# Designing a minibinder against the multidrug transporter MatE

This site on MatE, a multidrug transporter from Neisseriaceae, poses a mixed chemical problem. Its helices are largely hydrophobic, yet polar side chains and loops interrupt them. A binder has to cover the greasy surface without stranding groups that need hydrogen bonds.

Target sequence, possibly a single domain: MFEAFILGFWIIWSSGRNVRAVSEGLGFTIIAILVRQLSAFDMPMIDTYWMVFNGALWAFASTVFYIVGRFSGSFMTSCVFAAIAGVGYFQLLQHLPKWVHNWLA

Starting design, with 82 residues: ENEEEKEFKKLLIEKLESMIIVIKALIEILEILLEALKKAPERNPDTAPEILAEIPQIERMLRILEILEKIFEKIIEILEEN

The predicted pose of the binder on its target:
């Protein structure tokens, strides 16, 4: 949940700057990984699953930043994209663990 | 009395160690990515200006993570001394 809100805020903040989609997506993904581990009660497993899972999230975030930079023309448009991206990211977090496990099975 | 304090310090150290594991993994990944980006202009000169613009941002991320790792390691060191 908090990761989705962080993404939404980052999108709105970035709309006032030159946006480098890949770097912005990478920065967000790093923050999300740290926040996730900070909230976790388990030791991290840095394996193929972890890399694919977080790589997919990075790809999503980078795409969102690219779309916002490409198509956003106003503060209101940026807010709409932030809301959609936040919901999309949250949905991705719910389903991605199953998808990645299926891919690596 | 001291058992409760020892348990709290043990939990805190474990949390910090878990964060350090993730931070070290991220540092290695960023180093690999950075090396790949530095080699890309040689292979695709037309994309060189865009790729070179990304490199400073990634280097900043790497520096921040290195500082954070050192801070967490220092905190663990202090906790183990007490």
């Amino acid at each position: 949940m908090f990761e989705a809100f962080i993404l939404g805020f980052w999108i709105i903040w970035s709309s006032g700057r030159n946006v480098r989609a890949v770097s912005e997506g990478l920065g967000f993904t790093i923050i999300a990984i740290l926040v996730r581990q900070l909230s976790a009660f388990d030791m991290p497993m840095i394996d193929t699953y972890w890399m694919v899972f977080n790589g997919a999230l990075w790809a999503f975030a980078s795409t969102v930043f690219y779309i916002v930079g490409r198509f956003s023309g106003s503060f209101m448009t940026s807010c709409v994209f932030a809301a959609i991206a936040g919901v999309g990211y949250f949905q991705l977090l719910q389903h991605l663990p199953k998808w990645v496990h299926n891919w690596l099975a | 009395e001291n058992e409760e304090e020892k348990e709290f310090k043990k939990l805190l150290i474990e949390k910090l160690e878990s964060m350090i594991i993730v931070i070290k993994a991220l540092i290695e990944i960023l180093e690999i990515l950075l090396e790949a980006l530095k080699k890309a202009p040689e292979r695709n000169p037309d994309t060189a200006p865009e790729i070179l613009a990304e490199i400073p941002q990634i280097e900043r991320m790497l520096r921040i993570l290195e500082i954070l790792e050192k801070i967490f390691e220092k905190i663990i060191e202090i906790l183990e001394e007490n």

All structures and binding outcomes here are computed rather than measured. Each candidate is built on and compared with the current lead, initially the starting design. Residues belong to the binder unless labelled as the target's.

## Candidate 1

Does binding survive V22A, L33A and E54K intact? V22 rests against target Q37 and P44, L33 grazes target L26, and E54 contacts target R20 and hydrogen-bonds to target S23.

Prediction: No, it weakens sharply. No reliable pose emerges. Lysine may repel target R20, while the alanines offer less packing surface.

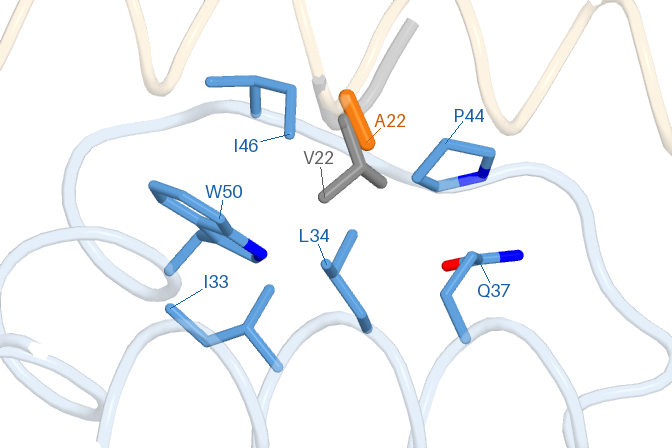
V22A laid onto the earlier pose near target Q37 and P44, with the old side chain gray, the new one orange and target residues blue. Here and below, any dashes link polar atoms that lie close in one sampled model; the text counts only contacts that most of the models share.

## Candidate 2

Would V22T with E54D be considered affinity-maturing? V22 and E54 still face target Q37/P44 and R20/S23, respectively.

Prediction: Yes, it matures affinity, and this becomes the current lead. T22 keeps only target Q37. D54 retains its contacts and adds a salt bridge to target R20, suggesting that the shorter acid fits better, though both changes may contribute. E50 and Q57 gain hydrogen bonds to target R20 and S23, while S18 loses one to target Q37.

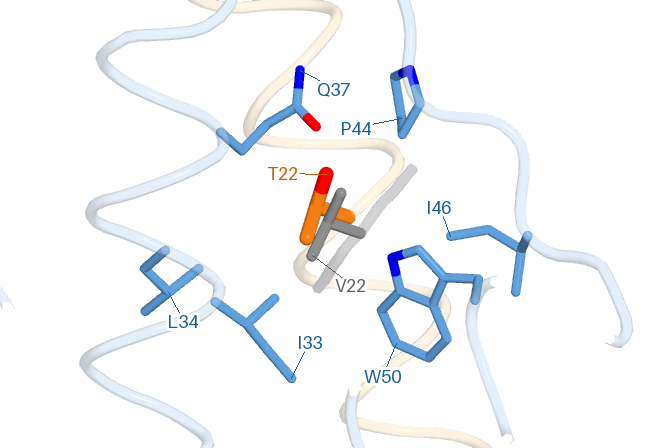
V22T near target Q37 and P44.

## Candidate 3

True or false: E14D, A53R and D54H strengthen binding. E14 brushes target M43, A53 brushes target R20, and D54 forms the salt bridge.

Prediction: False; binding gets weaker. The pose is uncertain. Removing the acid and placing an arginine beside target R20 probably spoils the charge pairing.

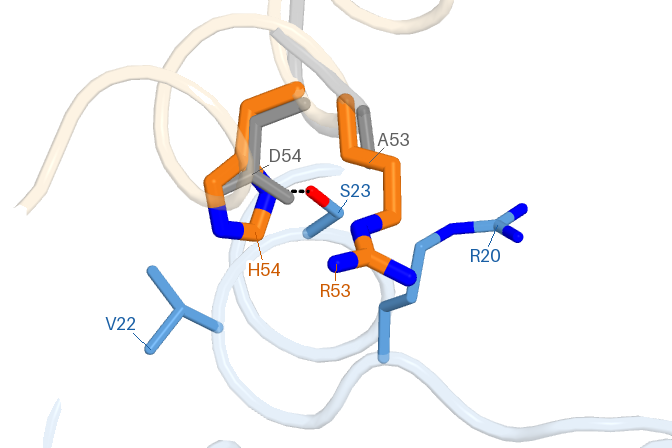
D54H and A53R near target R20 and S23.

## Candidate 4

Does binding survive L30T, Q57R and M61P intact? L30 covers target L26 and I30, Q57 hydrogen-bonds to target S23, and M61 spans target L26, G27 and I30.

Prediction: No, it weakens. T30 and P61 hardly reach target I30, and R57 puts positive charge beside target R20. Lost packing, repulsion and proline's disruption of the second helix could all matter.

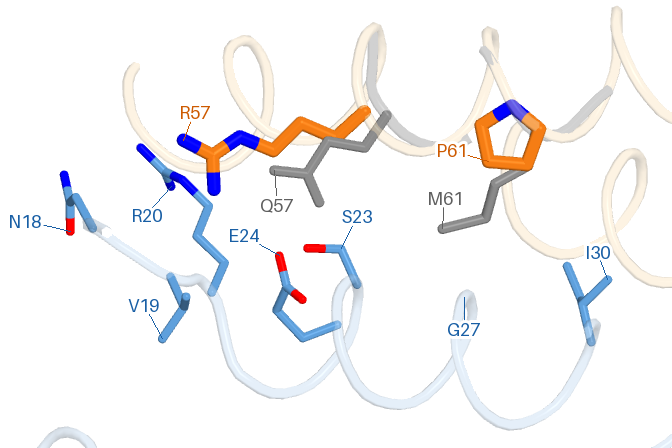
Q57R and M61P near target R20, S23 and I30.

## Candidate 5

Would I21F, D54F and M61L be considered affinity-maturing? I21 meets target P44, D54 pairs with target R20, and M61 lies across target L26, G27 and I30.

Prediction: No, they erode affinity severely. No dependable pose remains. Phenylalanine can form neither of D54's polar bonds, and the other changes may fit poorly.

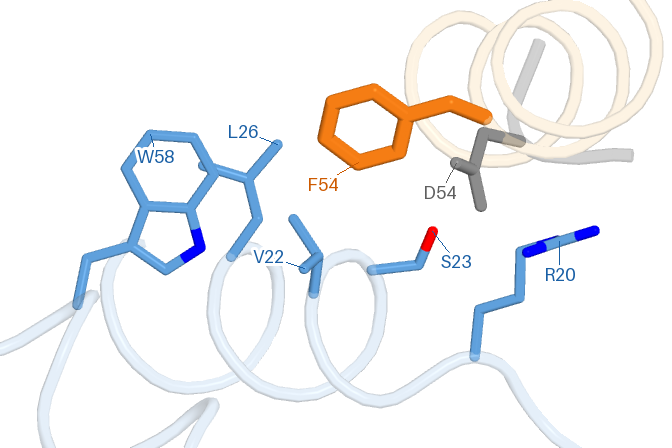
D54F near target R20 and S23.

## Candidate 6

True or false: E17D with I21S strengthens binding. E17 skims target M43, and I21 sits against target P44.

Prediction: False; binding gets much weaker. The model cannot place the binder confidently. Serine is plausibly too small and polar to cover the proline ring.

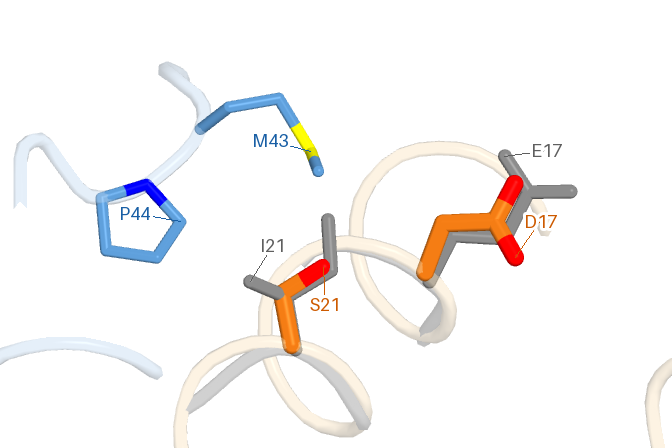
I21S and E17D near target M43 and P44.

## Candidate 7

Does binding survive L37F and D46K intact? Neither original residue touches the target consistently.

Prediction: Yes, and it improves, so both changes join the current lead. F37 just reaches target V22, while K46 stays clear. L33 gains target W58 and M61 gains target S23, though Q57 loses its hydrogen bond and D54 some packing. A small shift in fit may be responsible.

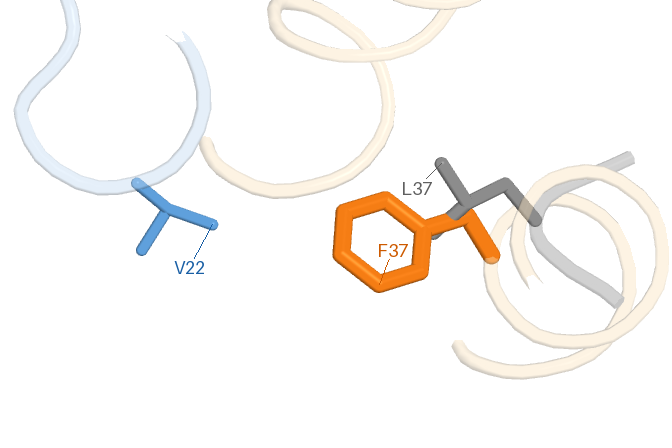
L37F beside target V22.

## Candidate 8

Would T22M, E50Y, Q57T and M61N be considered affinity-maturing? T22 touches target Q37, E50's backbone bonds to target R20, Q57 meets target S23, and M61 stretches from target S23 to I30.

Prediction: No, they erode affinity. M22 spreads onto target I33, P44, I46 and W50, and Y50 and T57 keep their predecessors' contacts. N61, however, retains only target I30, which L26 loses. These hydrophobic losses may outweigh the gains.

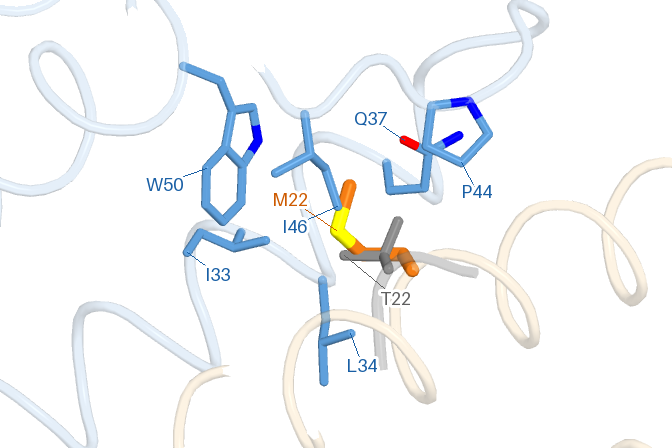
T22M among target I33, Q37, P44, I46 and W50.

## Candidate 9

True or false: E14K, S18G, L30N and L33K strengthen binding. E14 and S18 border target M43, L30 covers target L26 and I30, and L33 meets target W58.

Prediction: False; binding gets far weaker. No credible pose is found. Polar replacements for the leucines probably suit their greasy partners badly, and glycine may loosen the helix.

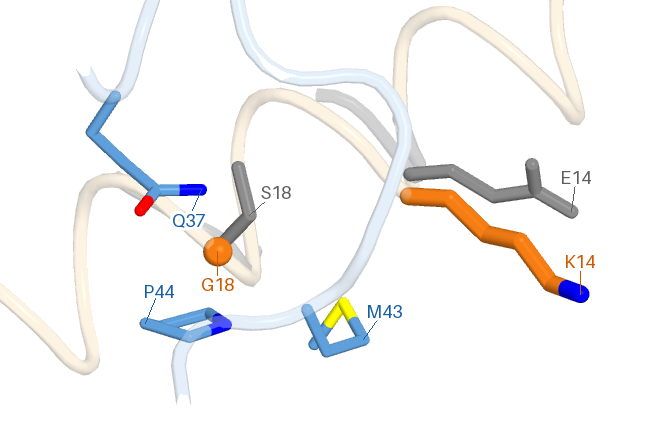
S18G and E14K near target M43.

## Candidate 10

Does binding survive S18R, I29Q and I51S intact? S18 contacts target M43, I29 contacts target W50 and M51, and I51 grazes target R20.

Prediction: No, it weakens. R18 hydrogen-bonds to the backbone of target F41, but K15 loses its bond to that of target Q37. Q29 makes only glancing contact, and S51 none that lasts. Disturbing K15 is one possible cause.

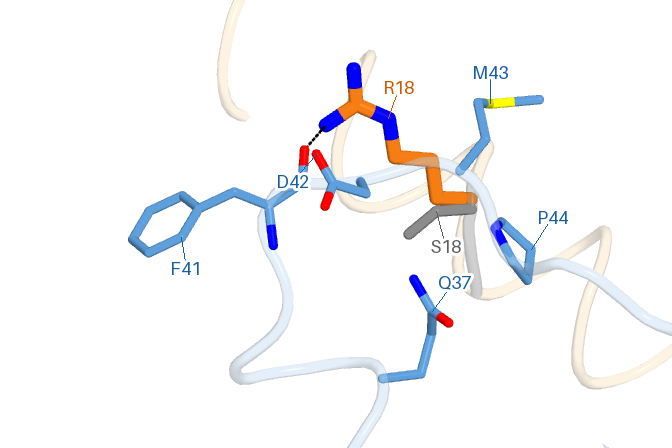
S18R near target F41, M43 and P44.

## Candidate 11

Would E4M, L34I and E66K be considered affinity-maturing? None of the original residues has a steady target partner.

Prediction: Yes, they mature affinity and enter the current lead. The replacements also stay off the target, while D54 regains packing against target R20 and I58 meets target L26. The effect seems indirect, and the contacts do not reveal its source.

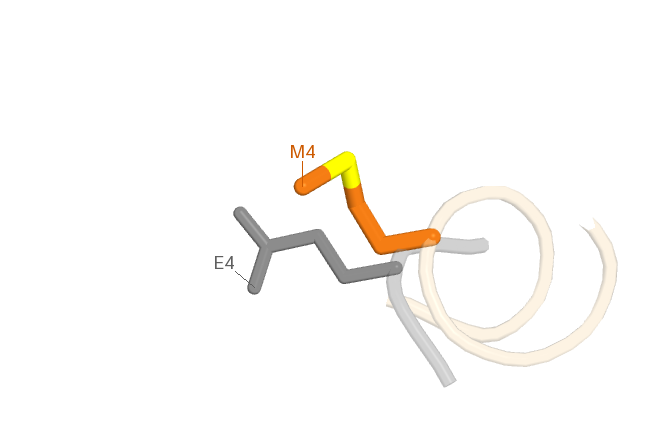
E4M, with no target residue close enough to draw.

## Candidate 12

True or false: I21S, A25L, E50Q and A53R strengthen binding. I21 touches target P44, A25 touches target I46, and E50 and A53 adjoin target R20.

Prediction: False; binding gets much weaker. The pose is unreliable. I21S and A53R each recur from earlier setbacks, casting suspicion on lost proline coverage and charge repulsion.

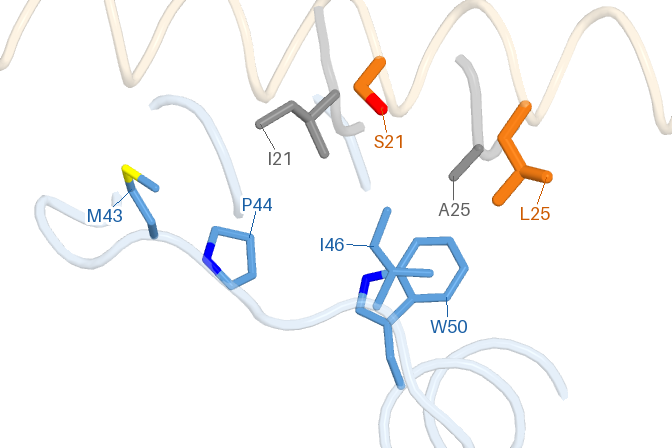
A25L and I21S near target P44, I46 and W50.

## Candidate 13

Does binding survive A25Q and L26E intact? A25 faces target I46, and L26 nestles against target I30, I33 and L34.

Prediction: No, it weakens. Q25 adds target W50, and E26 keeps the leucine's neighbours. Contact alone is evidently not enough: burying a carboxylate among hydrocarbons is likely costly.

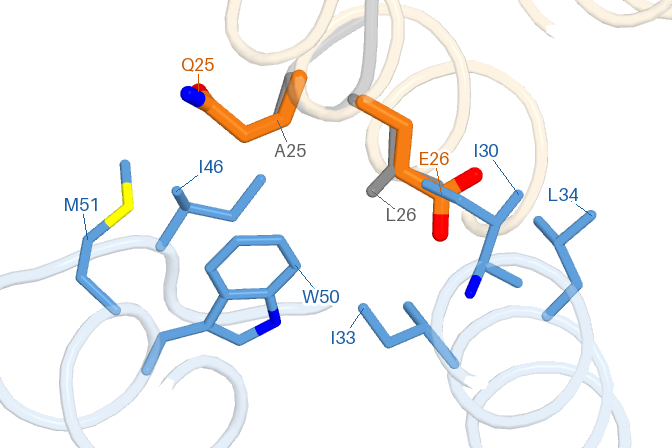
L26E and A25Q near target I30, I33, L34 and I46.

## Candidate 14

Would L33I with E50D be considered affinity-maturing? L33 leans on target W58, and E50's backbone bonds to target R20.

Prediction: No, affinity stays about flat, and the current lead stands. I33 adds target L26 and D50 adds a salt bridge to target R20. Both preserve the original chemistry, perhaps explaining the tolerance, but the extra contacts bring no clear benefit.

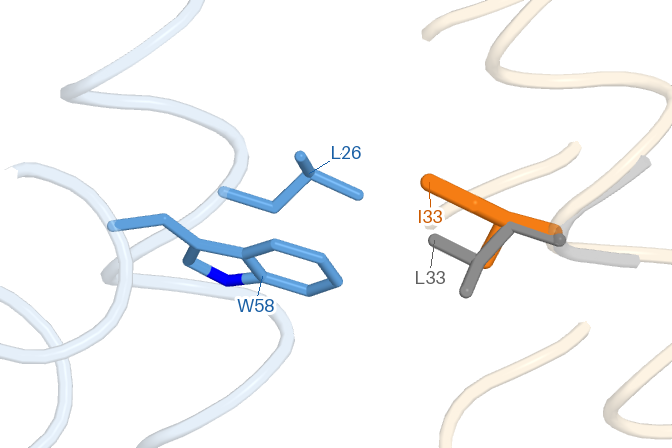
L33I near target L26 and W58.

## Candidate 15

True or false: K9R, I29T, I32G and L33I strengthen binding. K9 and I32 lack steady target contacts, I29 meets target W50, and L33 meets target W58.

Prediction: True, binding improves, making this the current lead. I33 again adds target L26, T29 only brushes target W50 and M51, and R9 and G32 stay clear. Since L33I also appeared in the unchanged candidate 14, these contacts leave the gain unexplained.

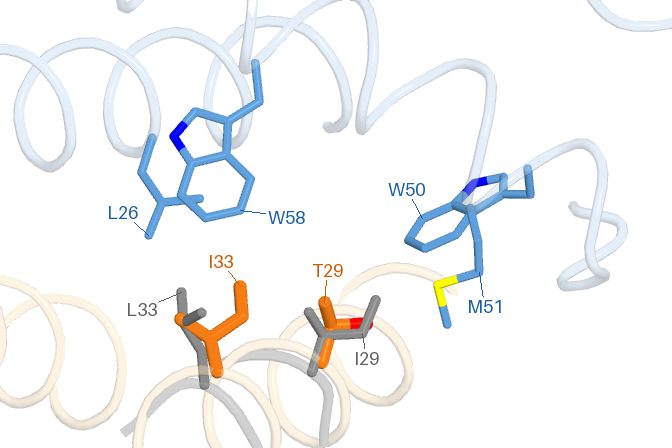
L33I and I29T near target L26, W50, M51 and W58.

## Candidate 16

Does binding survive E17D and L26I intact? E17 skims target M43, and L26 contacts target I30, I33, L34 and W50.

Prediction: Yes, essentially intact, though the current lead stays. Both replacements keep the same partners, and isoleucine presumably supplies the hydrocarbon surface that glutamate could not. Tolerance of E17D here points to I21S as candidate 6's likely problem.

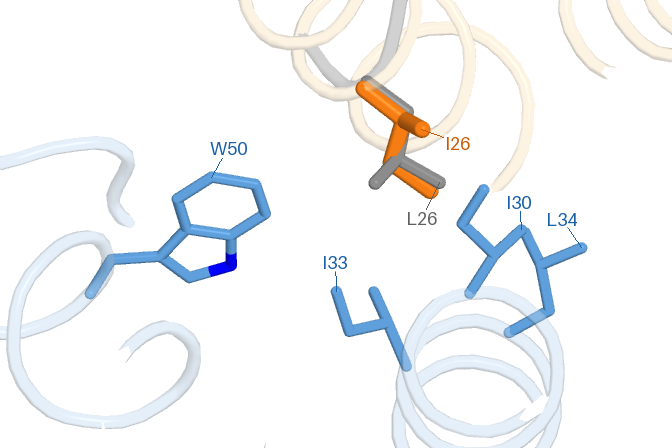
L26I among target I30, I33, L34 and W50.

## Candidate 17

Would E14W with I33W be considered affinity-maturing? E14 grazes target M43, and I33 touches target L26 and W58.

Prediction: No, it erodes affinity severely. W14 reaches target F41, D42 and M43, but W33 loses target L26 and F37 loses target V22. The bulky rings may keep the helix from seating properly.

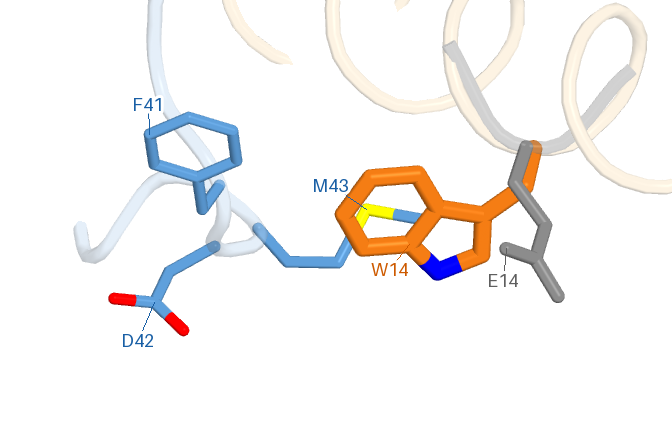
E14W near target F41, D42 and M43.

## Candidate 18

True or false: K15N with E50W strengthens binding. K15 hydrogen-bonds to the backbone of target Q37, L38 and A40, and E50 now forms a salt bridge with target R20.

Prediction: False; binding gets far weaker. N15 merely rests on target F41, and the tryptophan keeps the backbone bond to target R20 without the salt bridge. Asparagine probably lacks the reach and charge to engage the carbonyls, though either loss could matter.

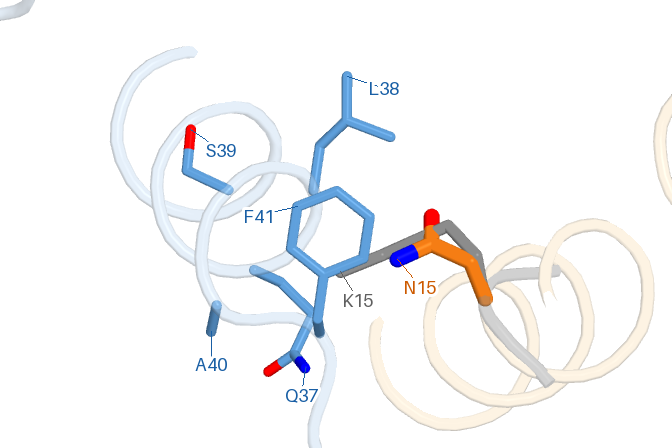
K15N near target Q37, L38, A40 and F41.

## Candidate 19

Does binding survive L30A, E50I, A53G and L65I intact? L30 covers target L26 and I30, E50 and A53 engage target R20, and L65 meets target I30.

Prediction: No, it weakens. A30 loses contact, I50 loses the salt bridge, and G53 and I65 barely reach their partners. M61 also leaves target L26 and I30. Thinner packing and lost charge pairing likely combine.

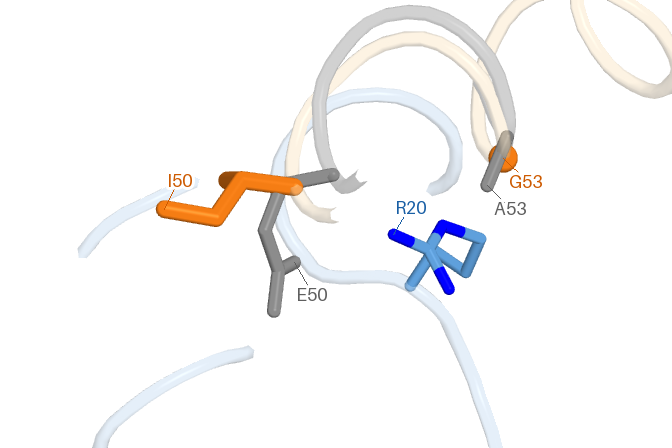
E50I and A53G beside target R20.

## What this target wants

Candidate 15 is the best design overall, with a confidently modelled interface and predicted binding far better than the start. It carries E4M, K9R, V22T, I29T, I32G, L33I, L34I, L37F, D46K, E54D and E66K.

Final sequence: ENEMEKEFRKLLIEKLESMIITIKALIETLEGIIEAFKKAPERNPKTAPEILADIPQIERMLRILKILEKIFEKIIEILEEN

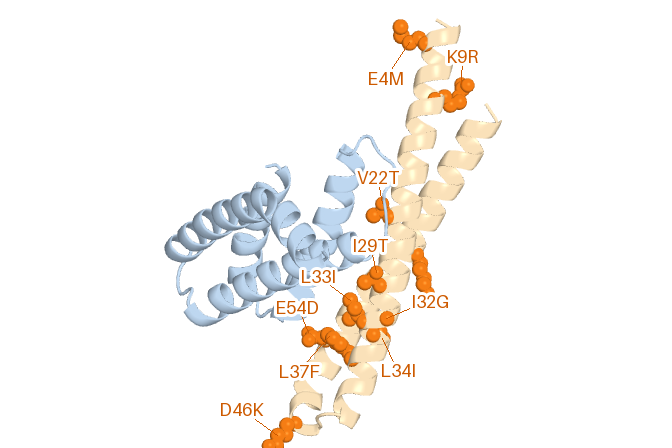
The final complex, with the target pale blue, the binder pale orange and side chains that differ from the start as orange spheres.

Because changes came in groups, individual preferences are inferences. The predictions favor a hydrophobic centre: leucine or isoleucine at binder positions 26 and 33, with L30, M61 and L65 covering the patch around target L26 and I30. I21 suits target P44, and compact T22 and A25 suit target Q37 and I46. M19 lies against target L34 and L38 but is untested.

At the polar ends, the predictions favor K15 for the backbone carbonyls of target Q37, L38 and A40, and acids at binder positions 50 and 54 for target R20, especially D54, which also bonds to target S23.

They argue against positive charge beside target R20, polar residues at binder positions 21, 26, 30 and 61, and large aromatic rings at 21, 33, 50 and 54. Matching the local chemistry appears to matter more than adding contacts.